# Designing a nanobody against a NifU-like protein

An acidic side chain on a helix can anchor a binder, provided the binder answers its negative charge. The site studied here has such a residue, a glutamate, with leucine, glycine and lysine in the loop just after its helix. It belongs to a NifU-like protein from Chloroflexota, and the chain shown may be only one domain of it. Proteins of the NifU family help assemble iron-sulfur clusters.

Target sequence: MGDLYREQMLEHYHEPQNYGVLADAEVDVHLDNPTCGDTIHLTAQLDTEGRIAKVMFEGHGCVISMASASMLTEAVLGKTPQEVAALELHDIEDMMGGLRLSMGRVKCALLSVNALKKGLKERGRL

The binder was a nanobody, numbered sequentially along the chain shown.

Starting nanobody sequence: DVQLVESGGGSVQAGGSLRLSCAASGKTASLQWMGWFRQAPGKEREGVAAGIVYSGRTYYADSVKGRFTVSLDNAENTVYLQMNSLKPEDTALYYCAATSGVGRFPDRPEKYDYWGQGTQVTVSS

Folding the sequences together gives this model.
């Protein structure tokens, strides 16, 4: 179990999904974790039904924060802002294959989803 | 709700091939995973293959790697299972399953929200 989850996490860290910036995106948000120095730039576009149609990220950080961002951008396609807002820590741990995070890693794992939630809120979608 | 309808089951001799289809209808836009489980008589339901709807990333049980291929057609909300080099041990009732959950548990049936009725695959010696 640990080896499978570590392999998936390292794959997402080294070959991240949806890496980059969407031009002219509706959601365009930066978020930093000043405690550990992790940063993310998240851009997203919603479709005419209000579902997430495209999402991309760039950033710098630890394996946990970058792999979770890669996994998140894969996991939220087709979801509404309300479905994104309902995601909690246990969902992010499950997204990472059931990894249970120590207190020092929780902020890293939540950086991407918190950035997405922040950007959706700023656009009046939450 | 989501409805799943399987087709393509049947009887085949060992070494043969079958292709299963599963069409999803209803509120399918949030689906994250679609996949296949099977249950042989007297055994627990086991994961066979699954895919992430929007990325196409796939997962396979070790017993079917190299013989089975899962694929997804997002335009038609359909998942396929191509089964090659079939063995008598592959005889089972095959179920299509789907979930909107974000968890990466492709082989855990309790993590899937929607299920088809199943389609029988019988492989004779």
């Amino acid at each position: 179990m640990g080896d499978l989850y570590r392999e998936q996490m390292l794959e997402h860290y080294h070959e991240p999904q949806n890496y980059g910036v969407l031009a002219d995106a509706e959601v365009d948000v930066h978020l930093d974790n000043p405690t550990c120095g992790d940063t993310i730039h998240l851009t997203a576009q919603l479709d005419t039904e209000g579902r997430i149609a495209k999402v991309m990220f760039e950033g710098h950080g630890c394996v946990i924060s970058m792999a979770s961002a890669s996994m998140l951008t894969e996991a939220v396609l087709g979801k509404t802002p309300q479905e994104v807002a309902a995601l909690e820590l246990h969902d992010i741990e499950d997204m990472m294959g059931g990894l249970r995070l120590s207190m020092g890693r929780v902020k890293c794992a939540l950086l991407s989803v918190n950035a997405l939630k922040k950007g959706l809120k700023e656009r009046g979608r939450l | 709700d989501v409805q799943l309808v399987e087709s393509g089951g049947g009887s085949v001799q060992a070494g043969g091939s079958l292709r299963l289809s599963c069409a999803a209808s209803g509120k399918t836009a949030s689906l994250q995973w679609m996949g296949w489980f099977r249950q042989a008589p007297g055994k627990e339901r086991e994961g066979v293959a699954a895919g992430i709807v929007y990325s196409g990333r796939t997962y396979y049980a070790d017993s079917v790697k190299g013989r089975f291929t899962v694929s997804l057609d997002n335009a038609e909300n359909t998942v396929y299972l191509q089964m090659n080099s079939l063995k008598p041990e592959d005889t089972a009732l095959y179920y299509c399953a789907a979930t909107s959950g974000v968890g990466r548990f492709p082989d855990r049936p309790e993590k899937y929200d929607y299920w088809g009725q199943g389609t029988q695959v019988t492989v004779s010696s």

Structures and outcomes alike were computed by a model that scores predicted interfaces, not measured, and whether any design really binds is unknown.

The glutamate is target Glu74. In the starting model, binder Arg57 and Arg104 formed salt bridges with it, Ser55 hydrogen-bonded to it, and Ile52 packed on it. Nearby, Tyr54 lay on target Leu77 and Gly78, while Ser30 and Ser100 made backbone hydrogen bonds to Lys79. Val102 and Phe105 covered the other side of the site. Each mutant below was built on the template, meaning the best design so far.

## Ile52→His, Tyr54→Asp, Val102→Asp and Phe105→Tyr

Four binder residues changed together. Ile52 had packed on Glu74, Tyr54 on Leu77 and Gly78, Val102 on Ala75, Leu87 and Asp91, and Phe105 on Asp94, Gly97 and Gly98. The affinity prediction for this mutant was sharply down, so the template stayed. The model could not place the new side chains reliably. Asp102 probably hurt, since it would put a negative charge beside apolar side chains and target Asp91.

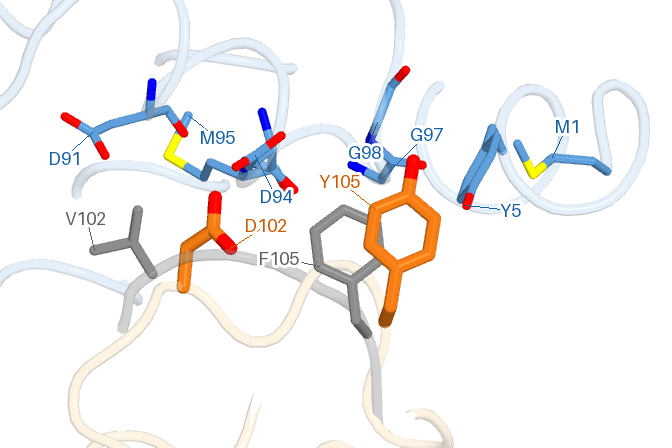
Val102→Asp and Phe105→Tyr near target Asp91, Asp94 and Met95, with the old side chains gray, the new ones orange and the target's residues blue. The close-ups each come from a single predicted structure, whose polar contacts are dashed; the description keeps to bonds found in a majority of the models.

## Ser100→Gly and Arg104→Tyr

Ser100 had made a backbone hydrogen bond to Lys79. Arg104 had done more: a salt bridge with Glu74, packing on Met71 and Met95, a backbone-to-backbone hydrogen bond with Asp94, and a side-chain hydrogen bond to the backbone of Met95. The binder with both substitutions was predicted to underperform the template, which was kept. No dependable contacts emerged for either residue. A likely cost was the loss of Arg104's positive charge opposite Glu74.

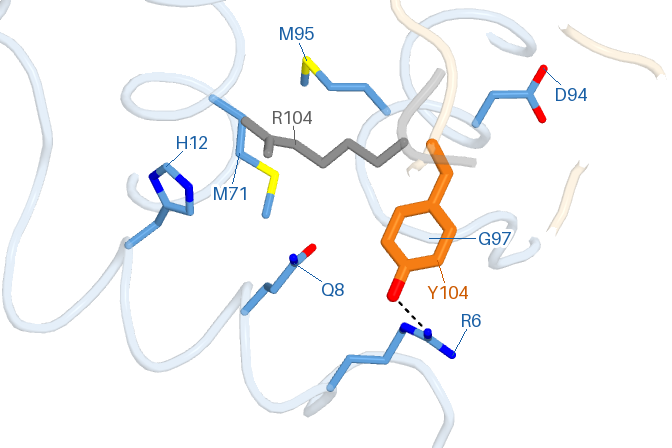
Arg104→Tyr near target Met71, Asp94 and Met95.

## Arg104→His and Phe105→Tyr

The same arginine was replaced by histidine, and Phe105, which packed on Asp94 and the two glycines, by tyrosine. This mutant looked like a much worse binder than the template in the predictions, and was not carried forward. Its interface was too uncertain to read. Histidine is shorter than arginine and usually carries less positive charge, so it probably answered Glu74 less well.

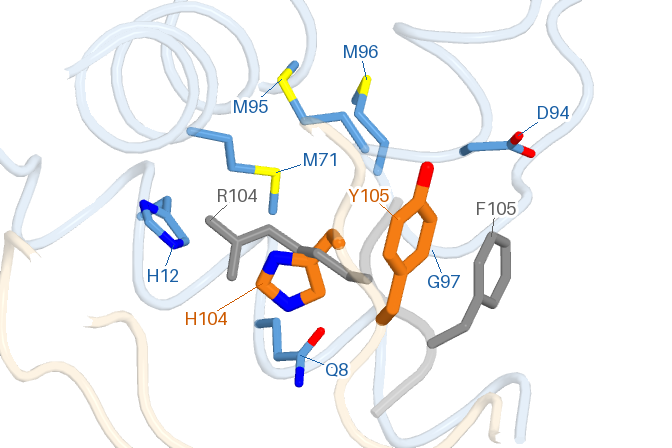
Arg104→His and Phe105→Tyr near target Gln8, Asp94 and Met95.

## Ser30→Glu and Phe105→Ile

Besides its backbone bond to Lys79, Ser30 had hydrogen-bonded to target Arg51 and Glu83. Phe105 again had its packing on Asp94, Gly97 and Gly98 at stake. The mutant was predicted to bind the target far less avidly than the template, which stood. The new contacts could not be modelled with confidence. Glu30 may have been repelled by Glu83, though nearby Arg51 and Lys79 leave that explanation open.

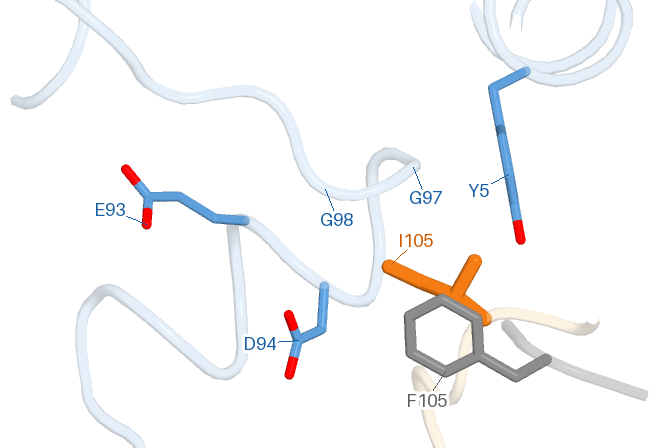
Phe105→Ile near target Asp94, Gly97 and Gly98.

## Ser30→Thr, Ile52→Phe, Tyr59→Thr and Ser100→Arg

Ser30 and Ser100 had both bonded to Lys79, Ile52 had packed on Glu74, and Tyr59 had only grazed Gln8. With these substitutions made, binding would probably be badly compromised, according to the model, and the template was retained. Nothing firm could be said about the new side chains' positions. One plausible fault was Arg100, which brought a second positive charge close to Lys79.

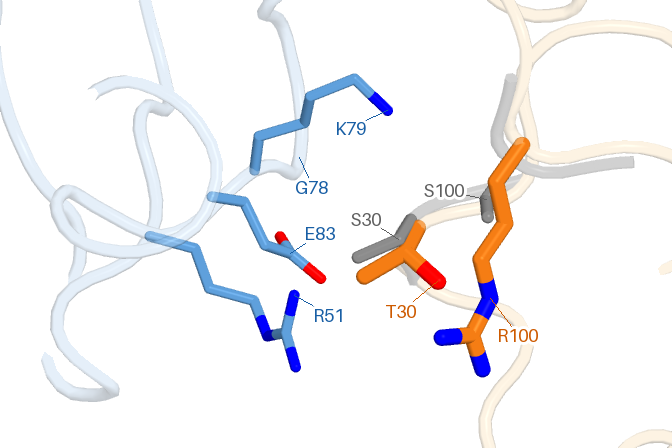
Ser30→Thr and Ser100→Arg near target Arg51, Lys79 and Glu83.

## Ser30→Gln and Tyr59→Ile

Here Ser30, with its bonds to Arg51, Glu83 and Lys79, became glutamine, and Tyr59, in slight contact with Gln8, became isoleucine. When evaluated, this binder was predicted to bind much more weakly than the template, and neither change was kept. The prediction gave no clear arrangement for them. Glutamine is bulkier than serine and may not have fitted so close to the target.

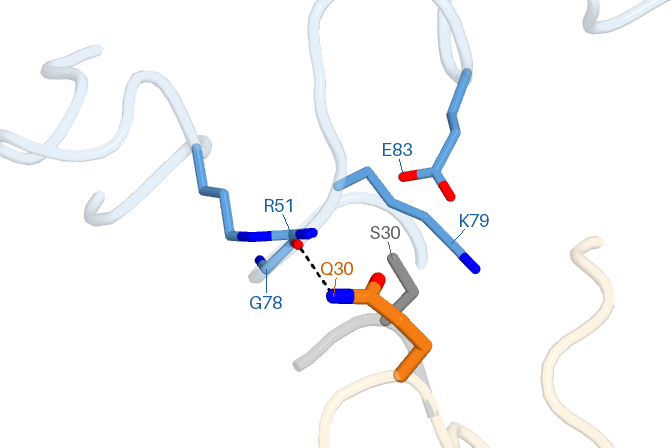
Ser30→Gln near target Arg51, Lys79 and Glu83.

## Ile52→Pro, Tyr54→Phe, Ser100→Asn and Gly103→Met

The old contacts were Ile52 on Glu74, Tyr54 on Leu77 and Gly78, Ser100's backbone bond to Lys79, and a light touch of Gly103 on Asp94 and Met95. Predicted affinity was flagged strongly down, and the template remained in place. The model settled on no convincing interface. Proline restricts the backbone, which may have disturbed the loop around position 52, but four changes at once hide the cause.

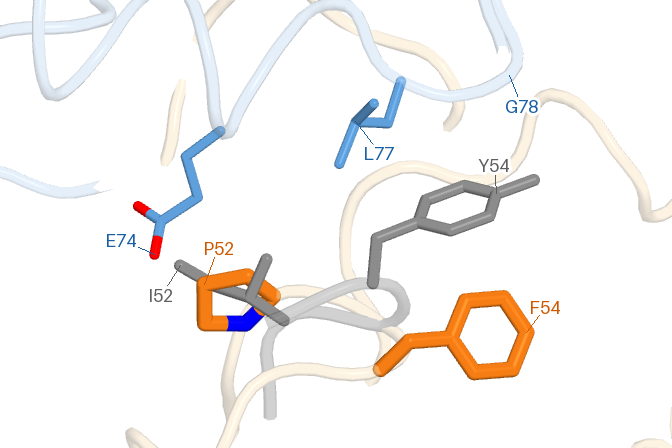
Ile52→Pro and Tyr54→Phe near target Glu74, Leu77 and Gly78.

## Gln32→Ile, Tyr54→His, Ser100→Gln and Arg104→Ile

Gln32 had packed on Ala75, Tyr54 on Leu77 and Gly78, and Ser100 had bonded to Lys79 through its backbone. Arg104 still held Glu74, Asp94 and Met95. The binder with these substitutions was expected to fall short of the template, which was kept. This time the contacts were legible. Ile32 still packed on Ala75, Gln100 kept its backbone bond, and His54 packed on Leu77 and hydrogen-bonded to its backbone. Ile104, however, only brushed Tyr5, Gln8 and Asp94, and Phe105 lost its packing on Gly98. The missing polar and charged contacts of Arg104 probably outweighed what His54 gained.

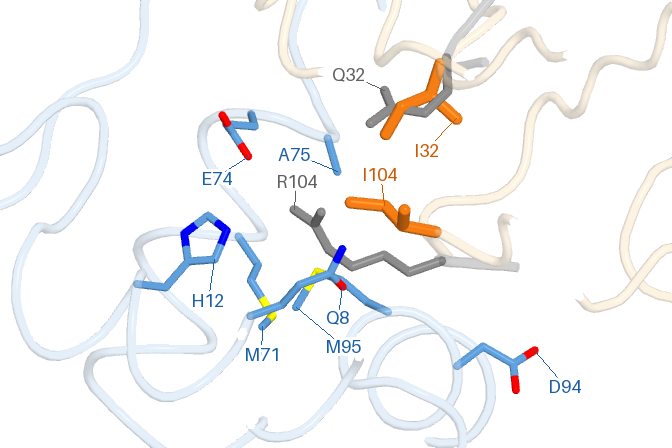
Gln32→Ile and Arg104→Ile near target Glu74, Ala75, Asp94 and Met95.

## Gln32→Leu and Ser55→Gly

Gln32 had packed on Ala75; Ser55 had packed on Glu74 and hydrogen-bonded to it. The mutant looked, in the model, like a far worse binder than the template, and went no further. Its contacts could not be resolved. Glycine has no side chain with which to replace serine's hydrogen bond to Glu74, a probable part of the loss.

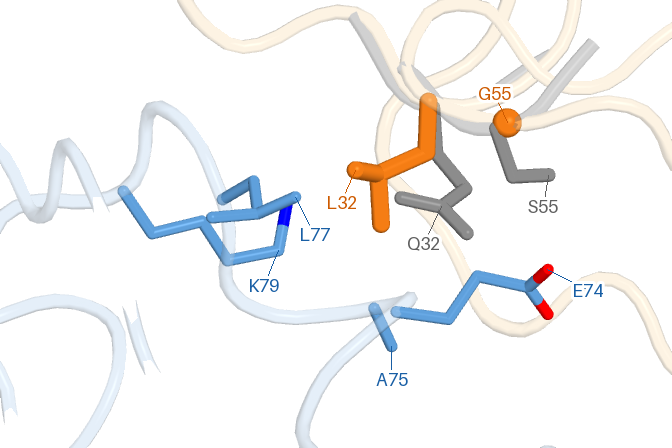
Gln32→Leu and Ser55→Gly near target Glu74, Ala75, Leu77 and Lys79.

## Tyr54→Trp and Gly103→Glu

Tyr54's packing on Leu77 and Gly78 was offered a larger aromatic ring, while Gly103, lightly touching Asp94 and Met95, gained an acidic side chain. The mutant was predicted to bind the target much less avidly than the template, which was retained. The model offered no reliable view of either residue. Glu103 probably suffered from its size and from sharing a negative charge with Asp94.

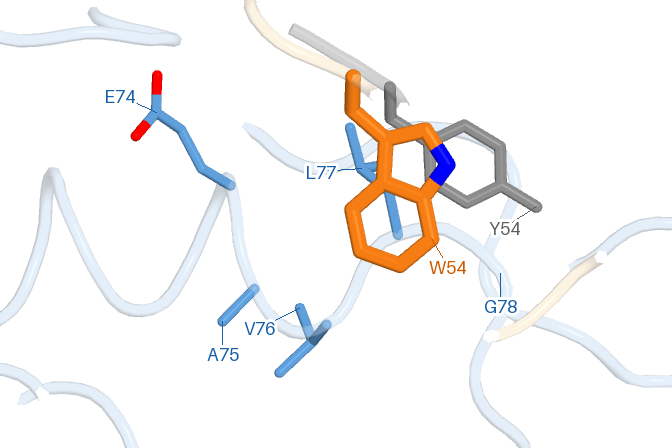
Tyr54→Trp near target Glu74, Leu77 and Gly78.

## Gln32→Asn and Tyr54→Arg

These were the same two positions that had packed on Ala75 and on Leu77 with Gly78. With both substitutions made, binding would probably be improved, the model indicated, and this mutant became the template. Asn32 hydrogen-bonded through its side chain to the backbone of Ala75 and also to Lys79. Arg54 kept its packing on Leu77 but not on Gly78. The new hydrogen bonds of Asn32 are a reasonable explanation, though Arg54 was never tested apart from them.

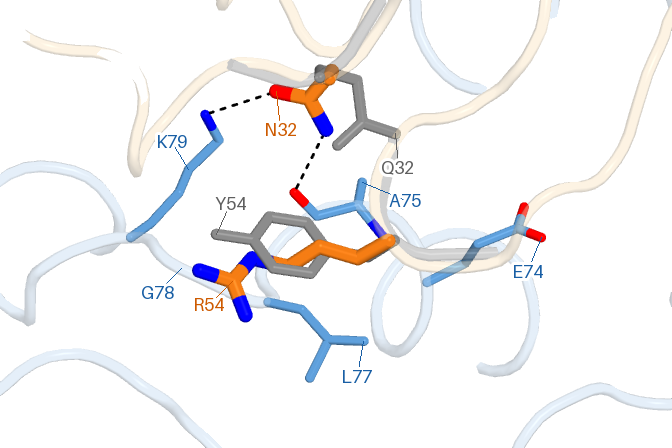
Gln32→Asn and Tyr54→Arg near target Ala75, Leu77 and Lys79.

## Ser30→Tyr, Arg54→Lys, Ser55→Asn and Arg104→His

In the new template, Ser30 bonded to Arg51, Glu83 and Lys79, Arg54 packed on Leu77, and Ser55 held Glu74. Arg104 kept its earlier contacts and also hydrogen-bonded to Gln8. When evaluated, the mutant was predicted to bind far more weakly than the template, so Asn32 and Arg54 were carried on alone. No trustworthy contacts were modelled. Tyr30, much larger than serine, was probably hard to accommodate.

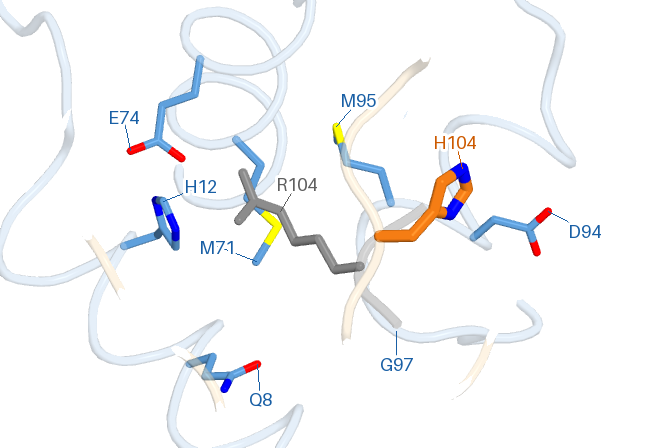
Arg104→His near target Gln8, Glu74, Asp94 and Met95.

## Ile52→Ser, Val102→Pro, Arg104→Trp and Arg108→Gln

Ile52 had packed on Glu74 and Val102 on Ala75, Leu87 and Asp91. Arg104 had linked Gln8, Glu74, Asp94 and Met95, and Arg108 had touched Met1 only lightly. The affinity flag was predicted to be steeply down, leaving the template unchanged. The replacements had no clear modelled position. Tryptophan is uncharged and could not restore Arg104's salt bridge with Glu74, which likely contributed.

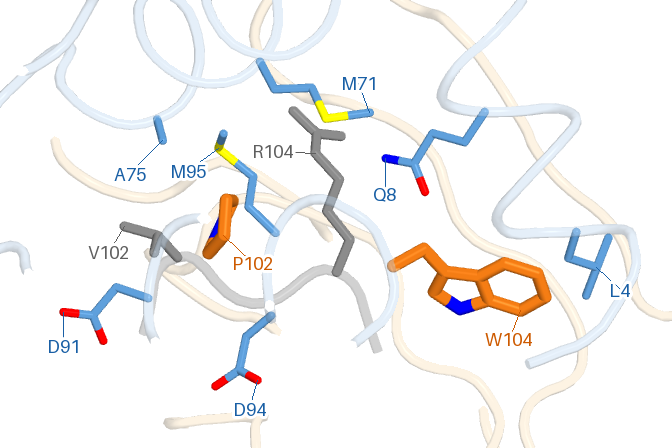
Val102→Pro and Arg104→Trp near target Ala75, Asp91, Asp94 and Met95.

## Ala29→Asp and Gly103→Trp

Ala29 had packed on Arg51, and Gly103 had skimmed Asp94 and Met95. The binder with both substitutions was predicted to underperform the template by a wide margin, and the template stayed. The model was unsure of the resulting interface. Asp29 might have been expected to suit Arg51, so the bulk of Trp103 in place of glycine is the likelier problem.

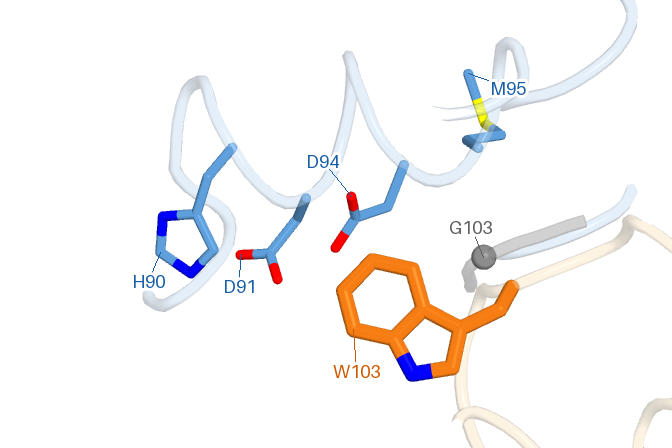
Gly103→Trp near target Asp91, Asp94 and Met95.

## Ile52→Leu, Arg54→Leu, Tyr59→Gly and Gly103→Tyr

Ile52 had packed on Glu74, Arg54 on Leu77, and Gly103 had barely met Asp94 and Met95. Tyr59, in this template, packed on Leu4 and Gln8 and hydrogen-bonded to Gln8. The mutant looked like a much worse binder than the template, by prediction, and was set aside. Its new contacts stayed undefined. Gly59 would have given up the whole tyrosine side chain, a likely loss.

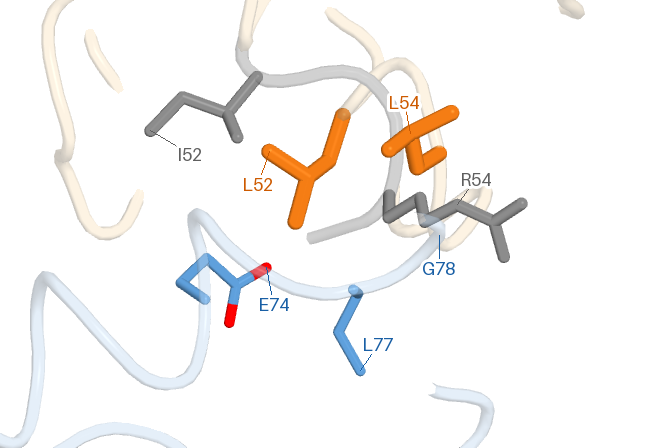
Ile52→Leu and Arg54→Leu near target Glu74, Leu77 and Gly78.

## Lys27→Ser and Ile52→Arg

Lys27 had made no steady contact, while Ile52 had packed on Glu74. The mutant was predicted to bind the target more avidly than the template, and it became the new one. Arg52 formed a salt bridge with Glu74, Ser27 just touched Arg51, and the binder's Lys111 gained a salt bridge with Asp94. In exchange, Asn32 lost its hydrogen bond to Lys79, and Ser55 its contacts with Glu74. Arginine's charge opposite Glu74 probably suited the site better than an apolar side chain, although Ser27 came with it.

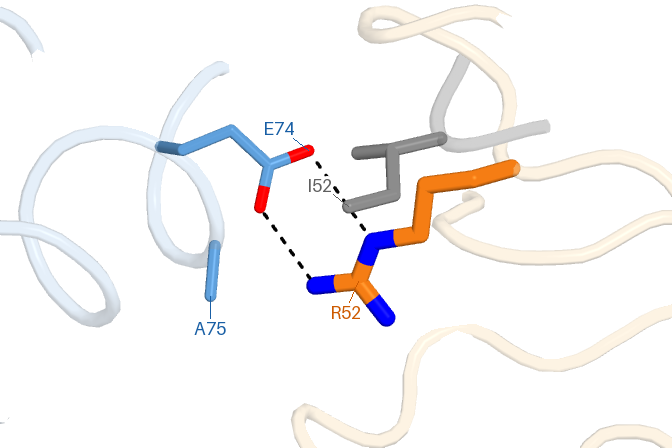
Ile52→Arg near target Glu74 and Ala75.

## Gly101→Lys, Val102→Ile, Arg104→Tyr and Phe105→Leu

Gly101 had no steady contact. Val102 packed on Ala75, Leu87, Asp91 and Met95, Arg104 still bridged to Glu74 and bonded to Asp94 and Met95, and Phe105 packed on Asp94, Gly97 and Gly98. With these substitutions, binding would probably be improved again, the model suggested, and all four were carried forward. Ile102 kept every contact of Val102. Tyr104 hydrogen-bonded to Glu74, kept the backbone bond with Asp94, and packed on Met95. Leu105 kept only Asp94, Lys101 touched nothing steadily, and Asn32 regained its bond to Lys79. With Arg52 already meeting Glu74's charge, an uncharged residue at 104 may have become acceptable.

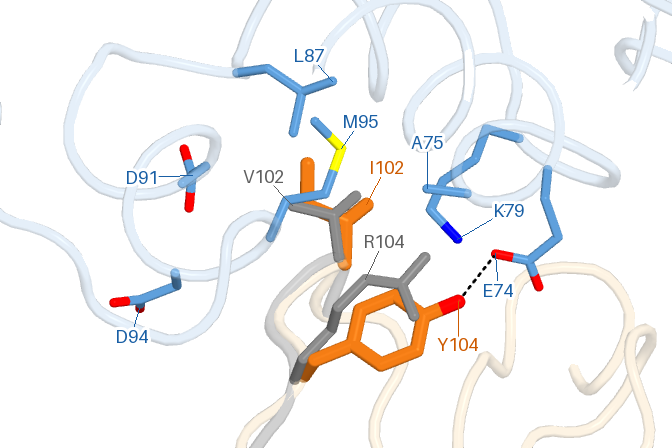
Val102→Ile and Arg104→Tyr near target Glu74, Ala75, Asp94 and Met95.

## The best design

This last mutant was the overall best, and its predicted affinity was far better than that of the starting nanobody.

Final nanobody sequence: DVQLVESGGGSVQAGGSLRLSCAASGSTASLNWMGWFRQAPGKEREGVAAGRVRSGRTYYADSVKGRFTVSLDNAENTVYLQMNSLKPEDTALYYCAATSKIGYLPDRPEKYDYWGQGTQVTVSS

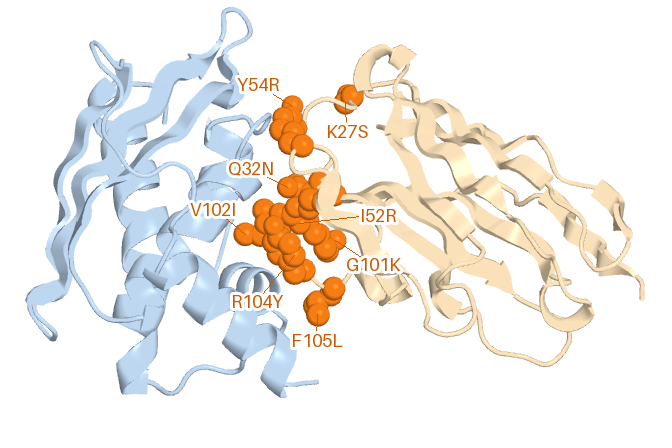
The whole final complex, with the target pale blue, the binder pale orange and the side chains that differ from the start shown as orange spheres.

## What this target wants from a binder

The predictions favor a positive charge for Glu74, supplied in the final design by Arg52, with Tyr104 adding a hydrogen bond. Tyr104 fared worse beside Gly100 in the starting background and better in the later one, so its value seems to depend on its neighbors. Asn32 suits the edge formed by Ala75 and Lys79, and Arg54 suits Leu77, where it also hydrogen-bonds to the backbone in the final model.

Position 102 favors a branched apolar side chain, valine or isoleucine, over the aspartate and proline tried there. At 105, leucine appeared in the best design, while tyrosine and isoleucine appeared only in weaker ones, always with other changes.

Positions 30 and 100 are best left as serine, 59 as tyrosine and 103 as glycine: every replacement tried there came with a predicted loss. Bulk at 30 or 103 looks especially risky. Since no substitution was tested alone, these remain leanings of the model, not proven rules.